# Refining a nanobody against a bacterial carrier domain

The target was a bacterial carrier domain-containing protein, of which this sequence may represent a single domain: MKRLCSLVAETLGIDANAVGPKTGPGNPPKWDSLAHIQLVAVIEETYGVQMSTEEIVNLQCVSDIATLLQEKGASID

The starting binder was a nanobody (VHH): QVQLVESGGGLVQAGGSLRLSCAASGFTFRILLMGWYRQAPGKEREFVAAITRRSGNTYYADSVKGRFTISRDNAKNTVYLQMNSLKPEDTAVYYCAVRTQDVDDPVKLFNYWGQGTQVTVSS

Predicted starting complex, target first:
């Protein structure tokens, strides 16, 4: 969880302490649609996974990202 | 350092087409996403299109959907923008943009910009 939150914070350019499991698109406002695309790319390369358009659209928070990564067999440490 | 080499800009009549290319080189990073932004005189730089390296997912600004197509060649670290049905409103300097990740530290992310290529669409 901490590594994932750090990646989100770095992608958005915000403090890691501002990112938690319920953080998602639109909250913070810097998590806009372009930032979402950039975050998907970061996660795909970091964890070695591919996400479909449906999976990307359905991500509502950091916890959803963690769940999706575990479903794909990745470690979120 | 990342080096970005852009080509394909120029002058074209309204309704015409252009294809932009941008090749990235550099050996100390992973490319996450490549794309294009544009800036018209007196306006702020705006997003045009992007494509992710791993999955090939594409994203477009509403103003170019259906007219522009982004694609990539991962073996060459090259992104292409096919611009069809060009309008005078598409006139701008087009910038290649690359988001990268350090190979050893996943939280080290960087953005790189090309020098820009002028696209001019005459009516």
């Amino acid at each position: 969880m901490k590594r994932l939150c750090s990646l989100v914070a770095e992608t958005l350019g915000i403090d890691a302490n501002a990112v938690g499991p319920k953080t998602g698109p639109g909250n913070p406002p810097k998590w806009d649609s372009l930032a979402h695309i950039q975050l998907v790319a970061v996660i795909e390369e970091t964890y070695g996974v591919q996400m479909s358009t449906e999976e990307i659209v359905n991500l509502q928070c950091v916890s959803d990202i963690a769940t999706l990564l575990q479903e794909k067999g990745a470690s979120i440490d | 350092q990342v080096q970005l080499v852009e080509s394909g800009g120029g002058l074209v009549q309204a309704g015409g087409s252009l294809r932009l290319s941008c090749a990235a080189s550099g050996f100390t990073f992973r490319i996450l996403l490549m794309g294009w932004y544009r800036q018209a005189p007196g306006k702020e730089r705006e997003f045009v299109a992007a494509i992710t390296r791993r999955s090939g997912n594409t994203y477009y600004a509403d103003s170019v959907k259906g007219r522009f197509t982004i694609s990539r060649d991962n073996a060459k670290n090259t992104v292409y923008l096919q611009m069809n049905s060009l309008k005078p409103e598409d006139t701008a300097v087009y910038y290649c943009a690359v988001r990268t990740q350090d190979v050893d530290d996943p939280v080290k992310l960087f953005n790189y910009w090309g020098q820009g290529t002028q696209v001019t669409v005459s009516s």

The site was mostly helical. It centered on target residues S33 to T46, where nonpolar L34, I37, A41 and V42 lay among Q38, E44 and E45. It also took in a helix bearing S6, L7, E10 and T11, the loop from G48 to M51, and helical T53 and I56.

All structures and effects were computed rather than measured. Each candidate was made from, and compared with, the best design so far, called the parent. Mutations are always in the binder, and numbering is sequential along each chain instead of following an antibody scheme.

## 1. T52->I

With T52->I in CDR2, the candidate was predicted to bind about as well as the parent, which was retained. Both side chains rested against target A41, while nearby contacts were both gained and lost. Isoleucine shares threonine's branched shape but lacks its hydroxyl, so the hydroxyl was probably dispensable.

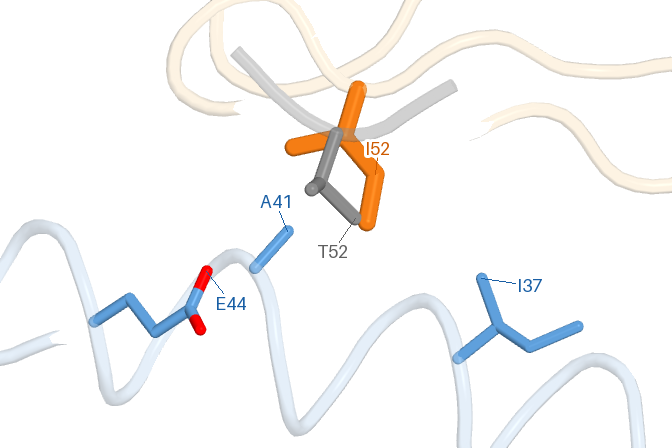
T52->I is shown near target I37, A41 and E44, with the old side chain gray, the new one orange and target residues blue. Throughout, dashed lines are the polar contacts of just the one model drawn; the discussion ignores those that don't recur across predictions.

## 2. L109->K

The CDR3 mutation L109->K gave a candidate predicted to bind worse. Leucine had lain against target E10, T11 and V42, whereas the mutant could not be placed reliably on the target. Although lysine could in principle pair with E10, the fit of leucine apparently mattered more.

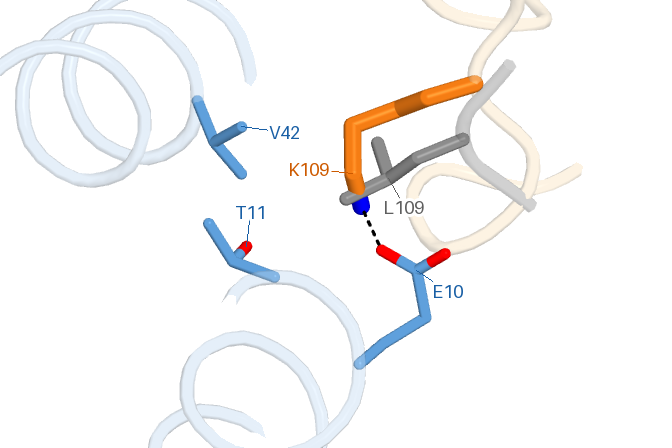
L109->K is shown with target E10, T11 and V42.

## 3. T52->K

A candidate carrying T52->K was predicted to bind worse. Lysine gave up the contact with target A41 and formed a salt bridge with target E44, while binder R54 lost its contacts with target E44 and G48. The long side chain may have gained its charge pair at its neighbor's expense.

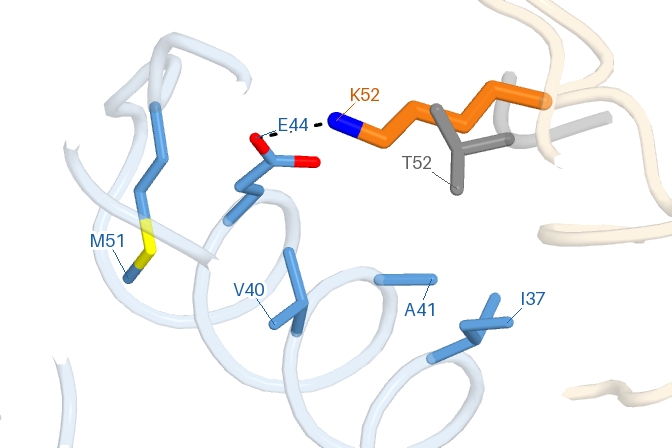
T52->K appears beside target A41, E44 and M51.

## 4. L109->I

After L109->I, the nanobody was predicted to bind worse. No dependable model of the complex emerged to show what became of leucine's contacts with target E10, T11 and V42. Isoleucine is equally large and also nonpolar, but branches nearer the backbone, suggesting that this position needed leucine's particular shape.

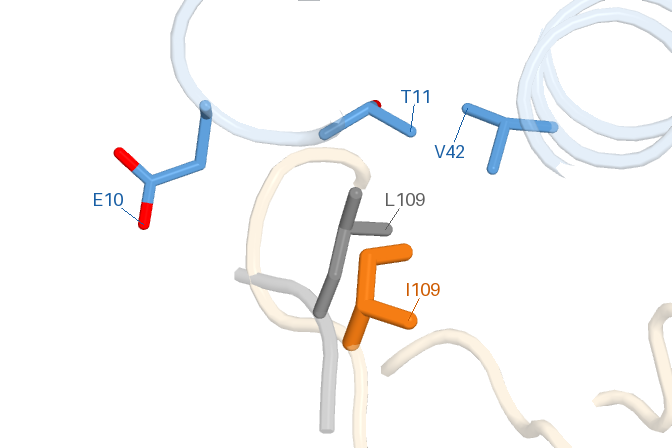
L109->I is drawn with target E10, T11 and V42.

## 5. Q101->K

The Q101->K candidate, altered in CDR3, was predicted to bind worse. Glutamine had formed a hydrogen bond with target T46, and the mutant's binding geometry was uncertain. A neutral amide, able both to donate and to accept hydrogen bonds, may have suited that threonine better than a longer, charged side chain.

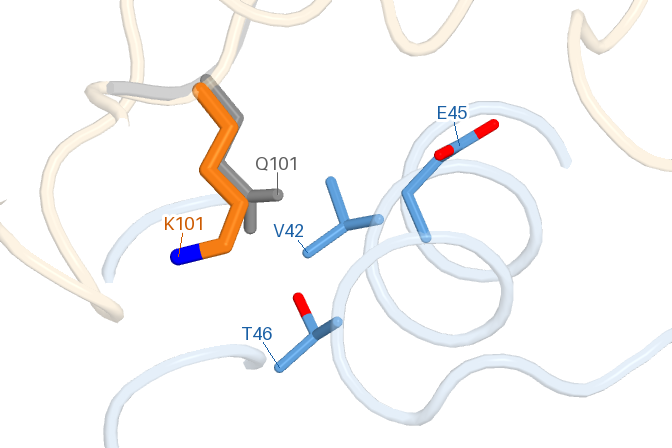
Q101->K is shown with target V42, E45 and T46.

## 6. R99->Y and V107->T

Combining R99->Y and V107->T in CDR3 produced a candidate predicted to bind better, and it became the parent. Arginine's hydrogen bond to target Q38 gave way to tyrosine packing against Q38 and V42. Position 107 shifted from target S6 and L7 to E10, a plausible neighbor for the more polar threonine. Binder L33 and T52 both lost touch with target A41. Because the mutations arrived together, neither could be credited alone.

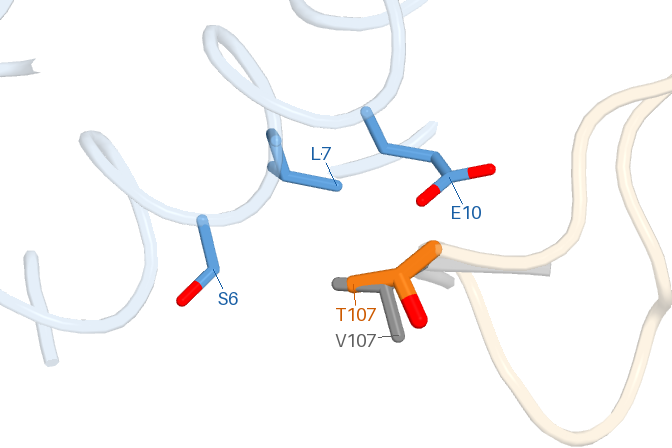
V107->T appears with target S6, L7 and E10.

## 7. L32->V

With L32->V in CDR1, the design was predicted to bind better, and the mutation was carried forward. Valine kept the contacts with target A41 and E45 but no longer reached V42. Meanwhile, binder L33 and T52 regained target A41, and binder R30 met target E45. The shorter side chain probably let its neighbors settle against the helix.

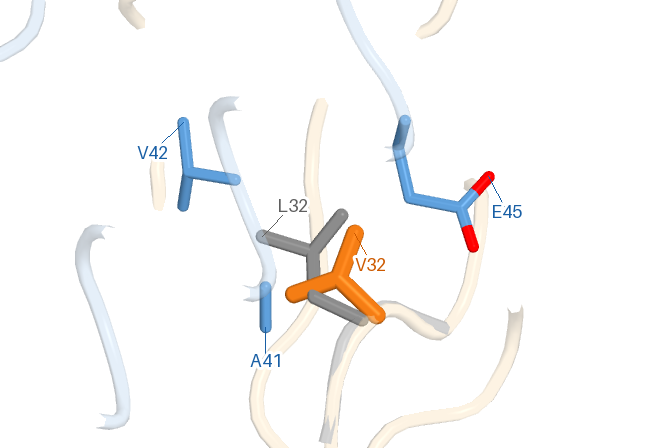
L32->V is shown beside target A41, V42 and E45.

## 8. T52->Y

The mutation T52->Y yielded a candidate predicted to bind worse. Where threonine had touched only target A41, tyrosine reached I37, V40, A41, E44 and I56 and hydrogen-bonded to the I37 backbone. These added contacts did not explain the decline. Taken with the isoleucine and lysine results, it suggested a preference for a compact, branched residue.

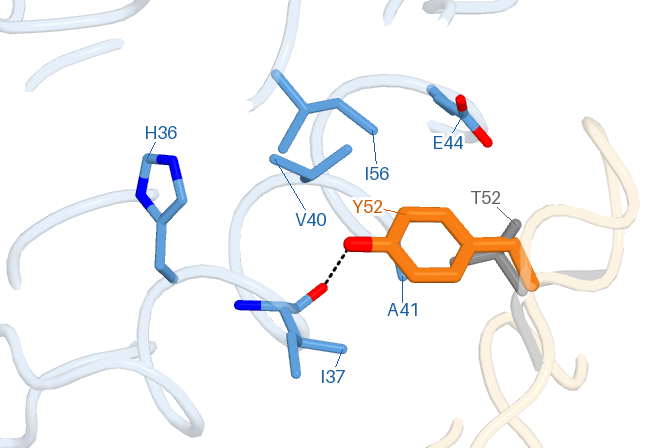
T52->Y is drawn among target I37, V40, A41, E44 and I56.

## 9. Y99->T and Q101->L

The double mutant Y99->T and Q101->L was predicted to bind far worse. Threonine hydrogen-bonded to target Q38 in place of tyrosine's packing, and leucine traded the hydrogen bond to target T46 for contact with V42. Losing the glutamine amide was a plausible cause, consistent with Q101->K, but the two mutations' effects could not be separated.

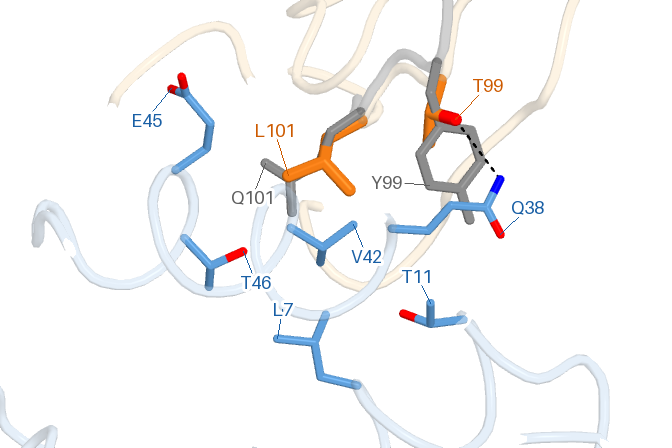
Y99->T and Q101->L are shown with target Q38, V42, E45 and T46.

## 10. S55->N

Carrying S55->N in CDR2, the nanobody was predicted to bind worse. Asparagine preserved serine's hydrogen bond to target E44 and its contact with Q50. However, binder N57 lost its hydrogen bond to the target M51 backbone, and binder R30 and T107 also lost contacts. The extra bulk may have displaced the surrounding loops.

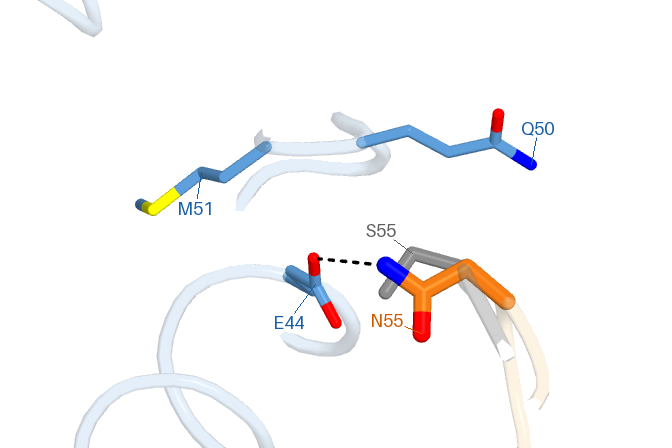
S55->N appears beside target E44, Q50 and M51.

## 11. S55->R and Y99->Q

When S55->R was paired with Y99->Q, the candidate was predicted to bind far worse. In the parent, serine had engaged target E44 and Q50, and tyrosine had covered target Q38 and V42. Crowding at position 55 was one possible cause, but without a trustworthy model of the complex, neither mutation could be singled out.

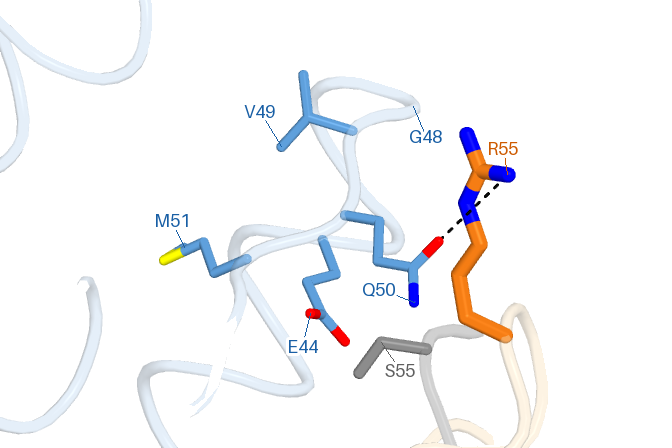
S55->R is drawn with target E44, G48, Q50 and M51.

## 12. L33->Q

The CDR1 mutant L33->Q was predicted to bind far worse. Leucine had sat against target I37, Q38 and A41, and the mutant had no well-defined position on the target. A polar amide was probably a poor match for this largely nonpolar patch, since burying it sacrifices hydrogen bonds to water.

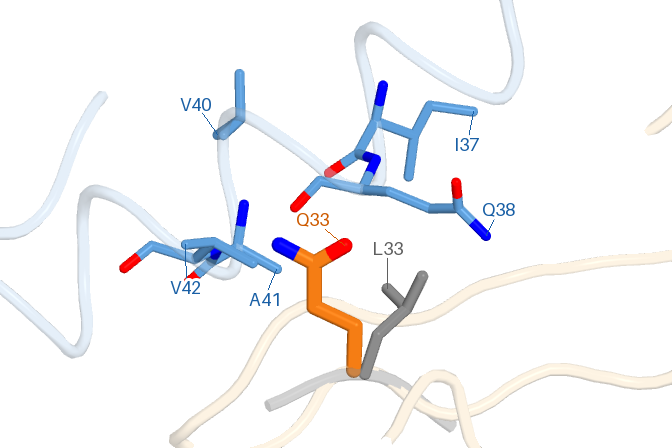
L33->Q is overlaid on the parent's pose, with target I37, Q38 and A41.

## 13. L33->Y

With L33->Y, the candidate was predicted to bind worse. Tyrosine touched and hydrogen-bonded to target Q38 but lacked leucine's contacts with I37 and A41. Both replacements at this position thus pointed to a need for aliphatic packing, which a new hydrogen bond apparently could not replace.

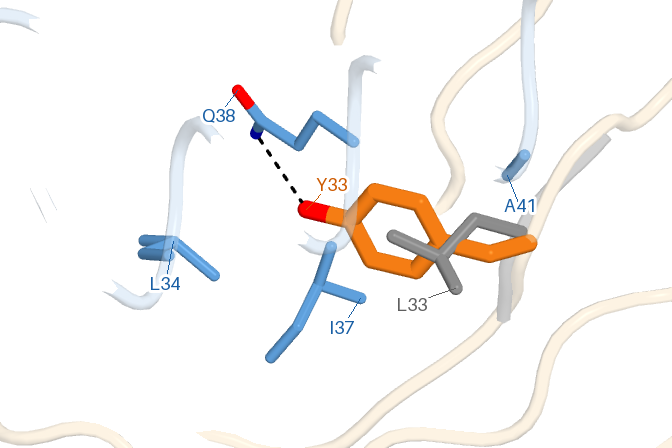
L33->Y is shown near target L34, I37, Q38 and A41.

## 14. R30->M and S55->R

Together, R30->M in CDR1 and S55->R in CDR2 gave a design predicted to bind far worse. Methionine stayed against target E45. The new arginine exchanged serine's hydrogen bond to target E44 for bonds to Q50 and the M51 backbone. Nearby, binder R53 lost its salt bridge with target E45, and binder R54 lost its packing against target E44 and G48. This fitted the idea that larger residues at position 55 disturbed CDR2, although R30->M may also have contributed.

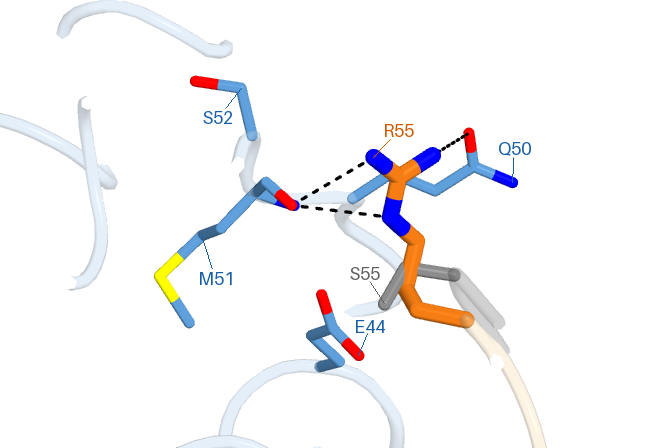
S55->R appears with target E44, Q50, M51 and S52.

## 15. Y99->A

The Y99->A candidate was predicted to bind much like the parent, so tyrosine stayed. Alanine only grazed target Q38, where the ring had met both Q38 and V42. Binder N57 gained contacts with target T53 and I56, which may have compensated. The ring therefore seemed inessential, even though it had entered as part of a favorable pair.

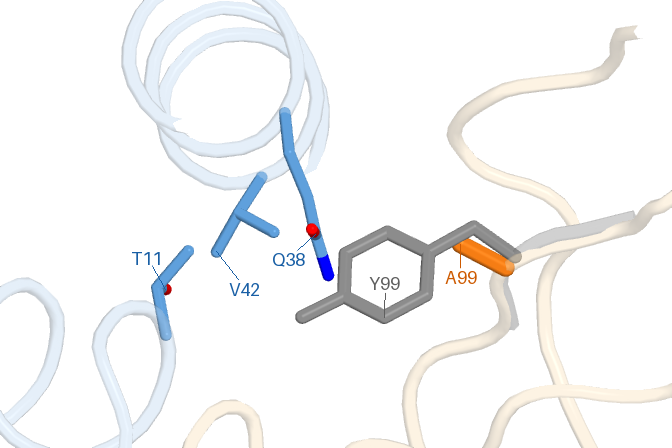
Y99->A is drawn with target T11, Q38 and V42.

## 16. N57->F

After N57->F in CDR2, the candidate was predicted to bind better and became the parent. Asparagine's hydrogen bond to the target M51 backbone was replaced by packing against target I37, T53 and I56. Binder S55 also gained a backbone hydrogen bond with target E44, although binder L33 lost touch with target I37. Covering the two isoleucines with an aromatic ring probably outweighed the losses.

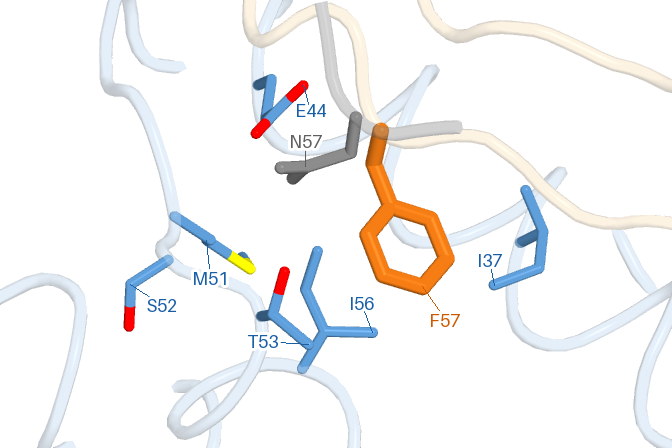
N57->F is shown among target I37, M51, T53 and I56.

## 17. Y59->F

The CDR2 mutant Y59->F was predicted to bind about as well as the parent and was not adopted. The ring kept its contacts with target S33 and I37 and added L34, suggesting that the tyrosine hydroxyl contributed little.

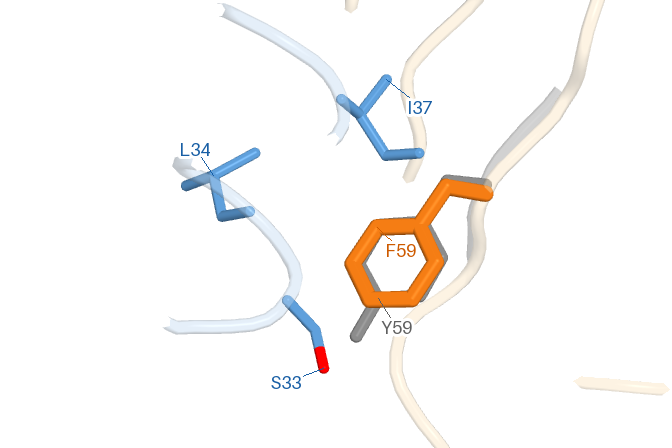
Y59->F appears beside target S33, L34 and I37.

## The final design and the target's preferences

The best design carried L32->V, N57->F, R99->Y and V107->T. It was predicted to bind far better than the starting nanobody, and its interface was modeled with confidence.

Final sequence: QVQLVESGGGLVQAGGSLRLSCAASGFTFRIVLMGWYRQAPGKEREFVAAITRRSGFTYYADSVKGRFTISRDNAKNTVYLQMNSLKPEDTAVYYCAVYTQDVDDPTKLFNYWGQGTQVTVSS

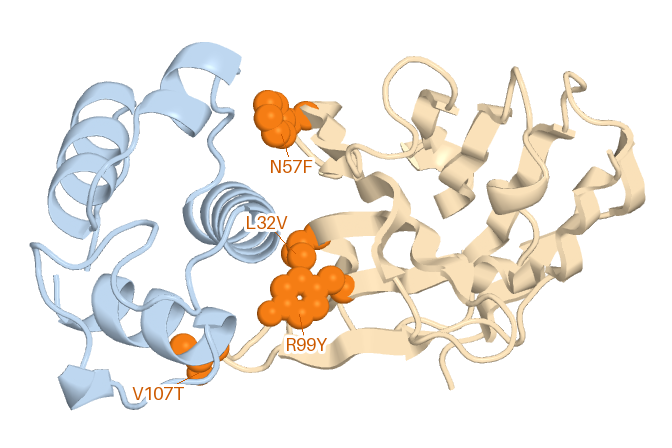
The final complex is shown with the target pale blue, the binder pale orange and the side chains that differ from the start as orange spheres.

The predictions favored nonpolar binder side chains of closely matched size and shape: valine at 32 and leucine at 33 around target A41, phenylalanine at 57 over target I37 and I56, and leucine at 109 against target E10, T11 and V42. Position 52 suited compact threonine or isoleucine, and position 59 accepted either aromatic ring tried.

Among polar residues, the predictions favored a small serine at 55 bonded to target E44 and a neutral glutamine at 101 bonded to target T46. Binder R53 and R54 formed salt bridges with target E45, although neither was varied. Binder Y99 and T107 were favored as a pair, but alanine served about equally at 99.

The changes to avoid, according to the predictions, were long or bulky residues at 52, enlargement at 55, and the tested replacements of binder L33, Q101 and L109. An added salt bridge or hydrogen bond did not improve predicted binding when existing packing was lost along with it.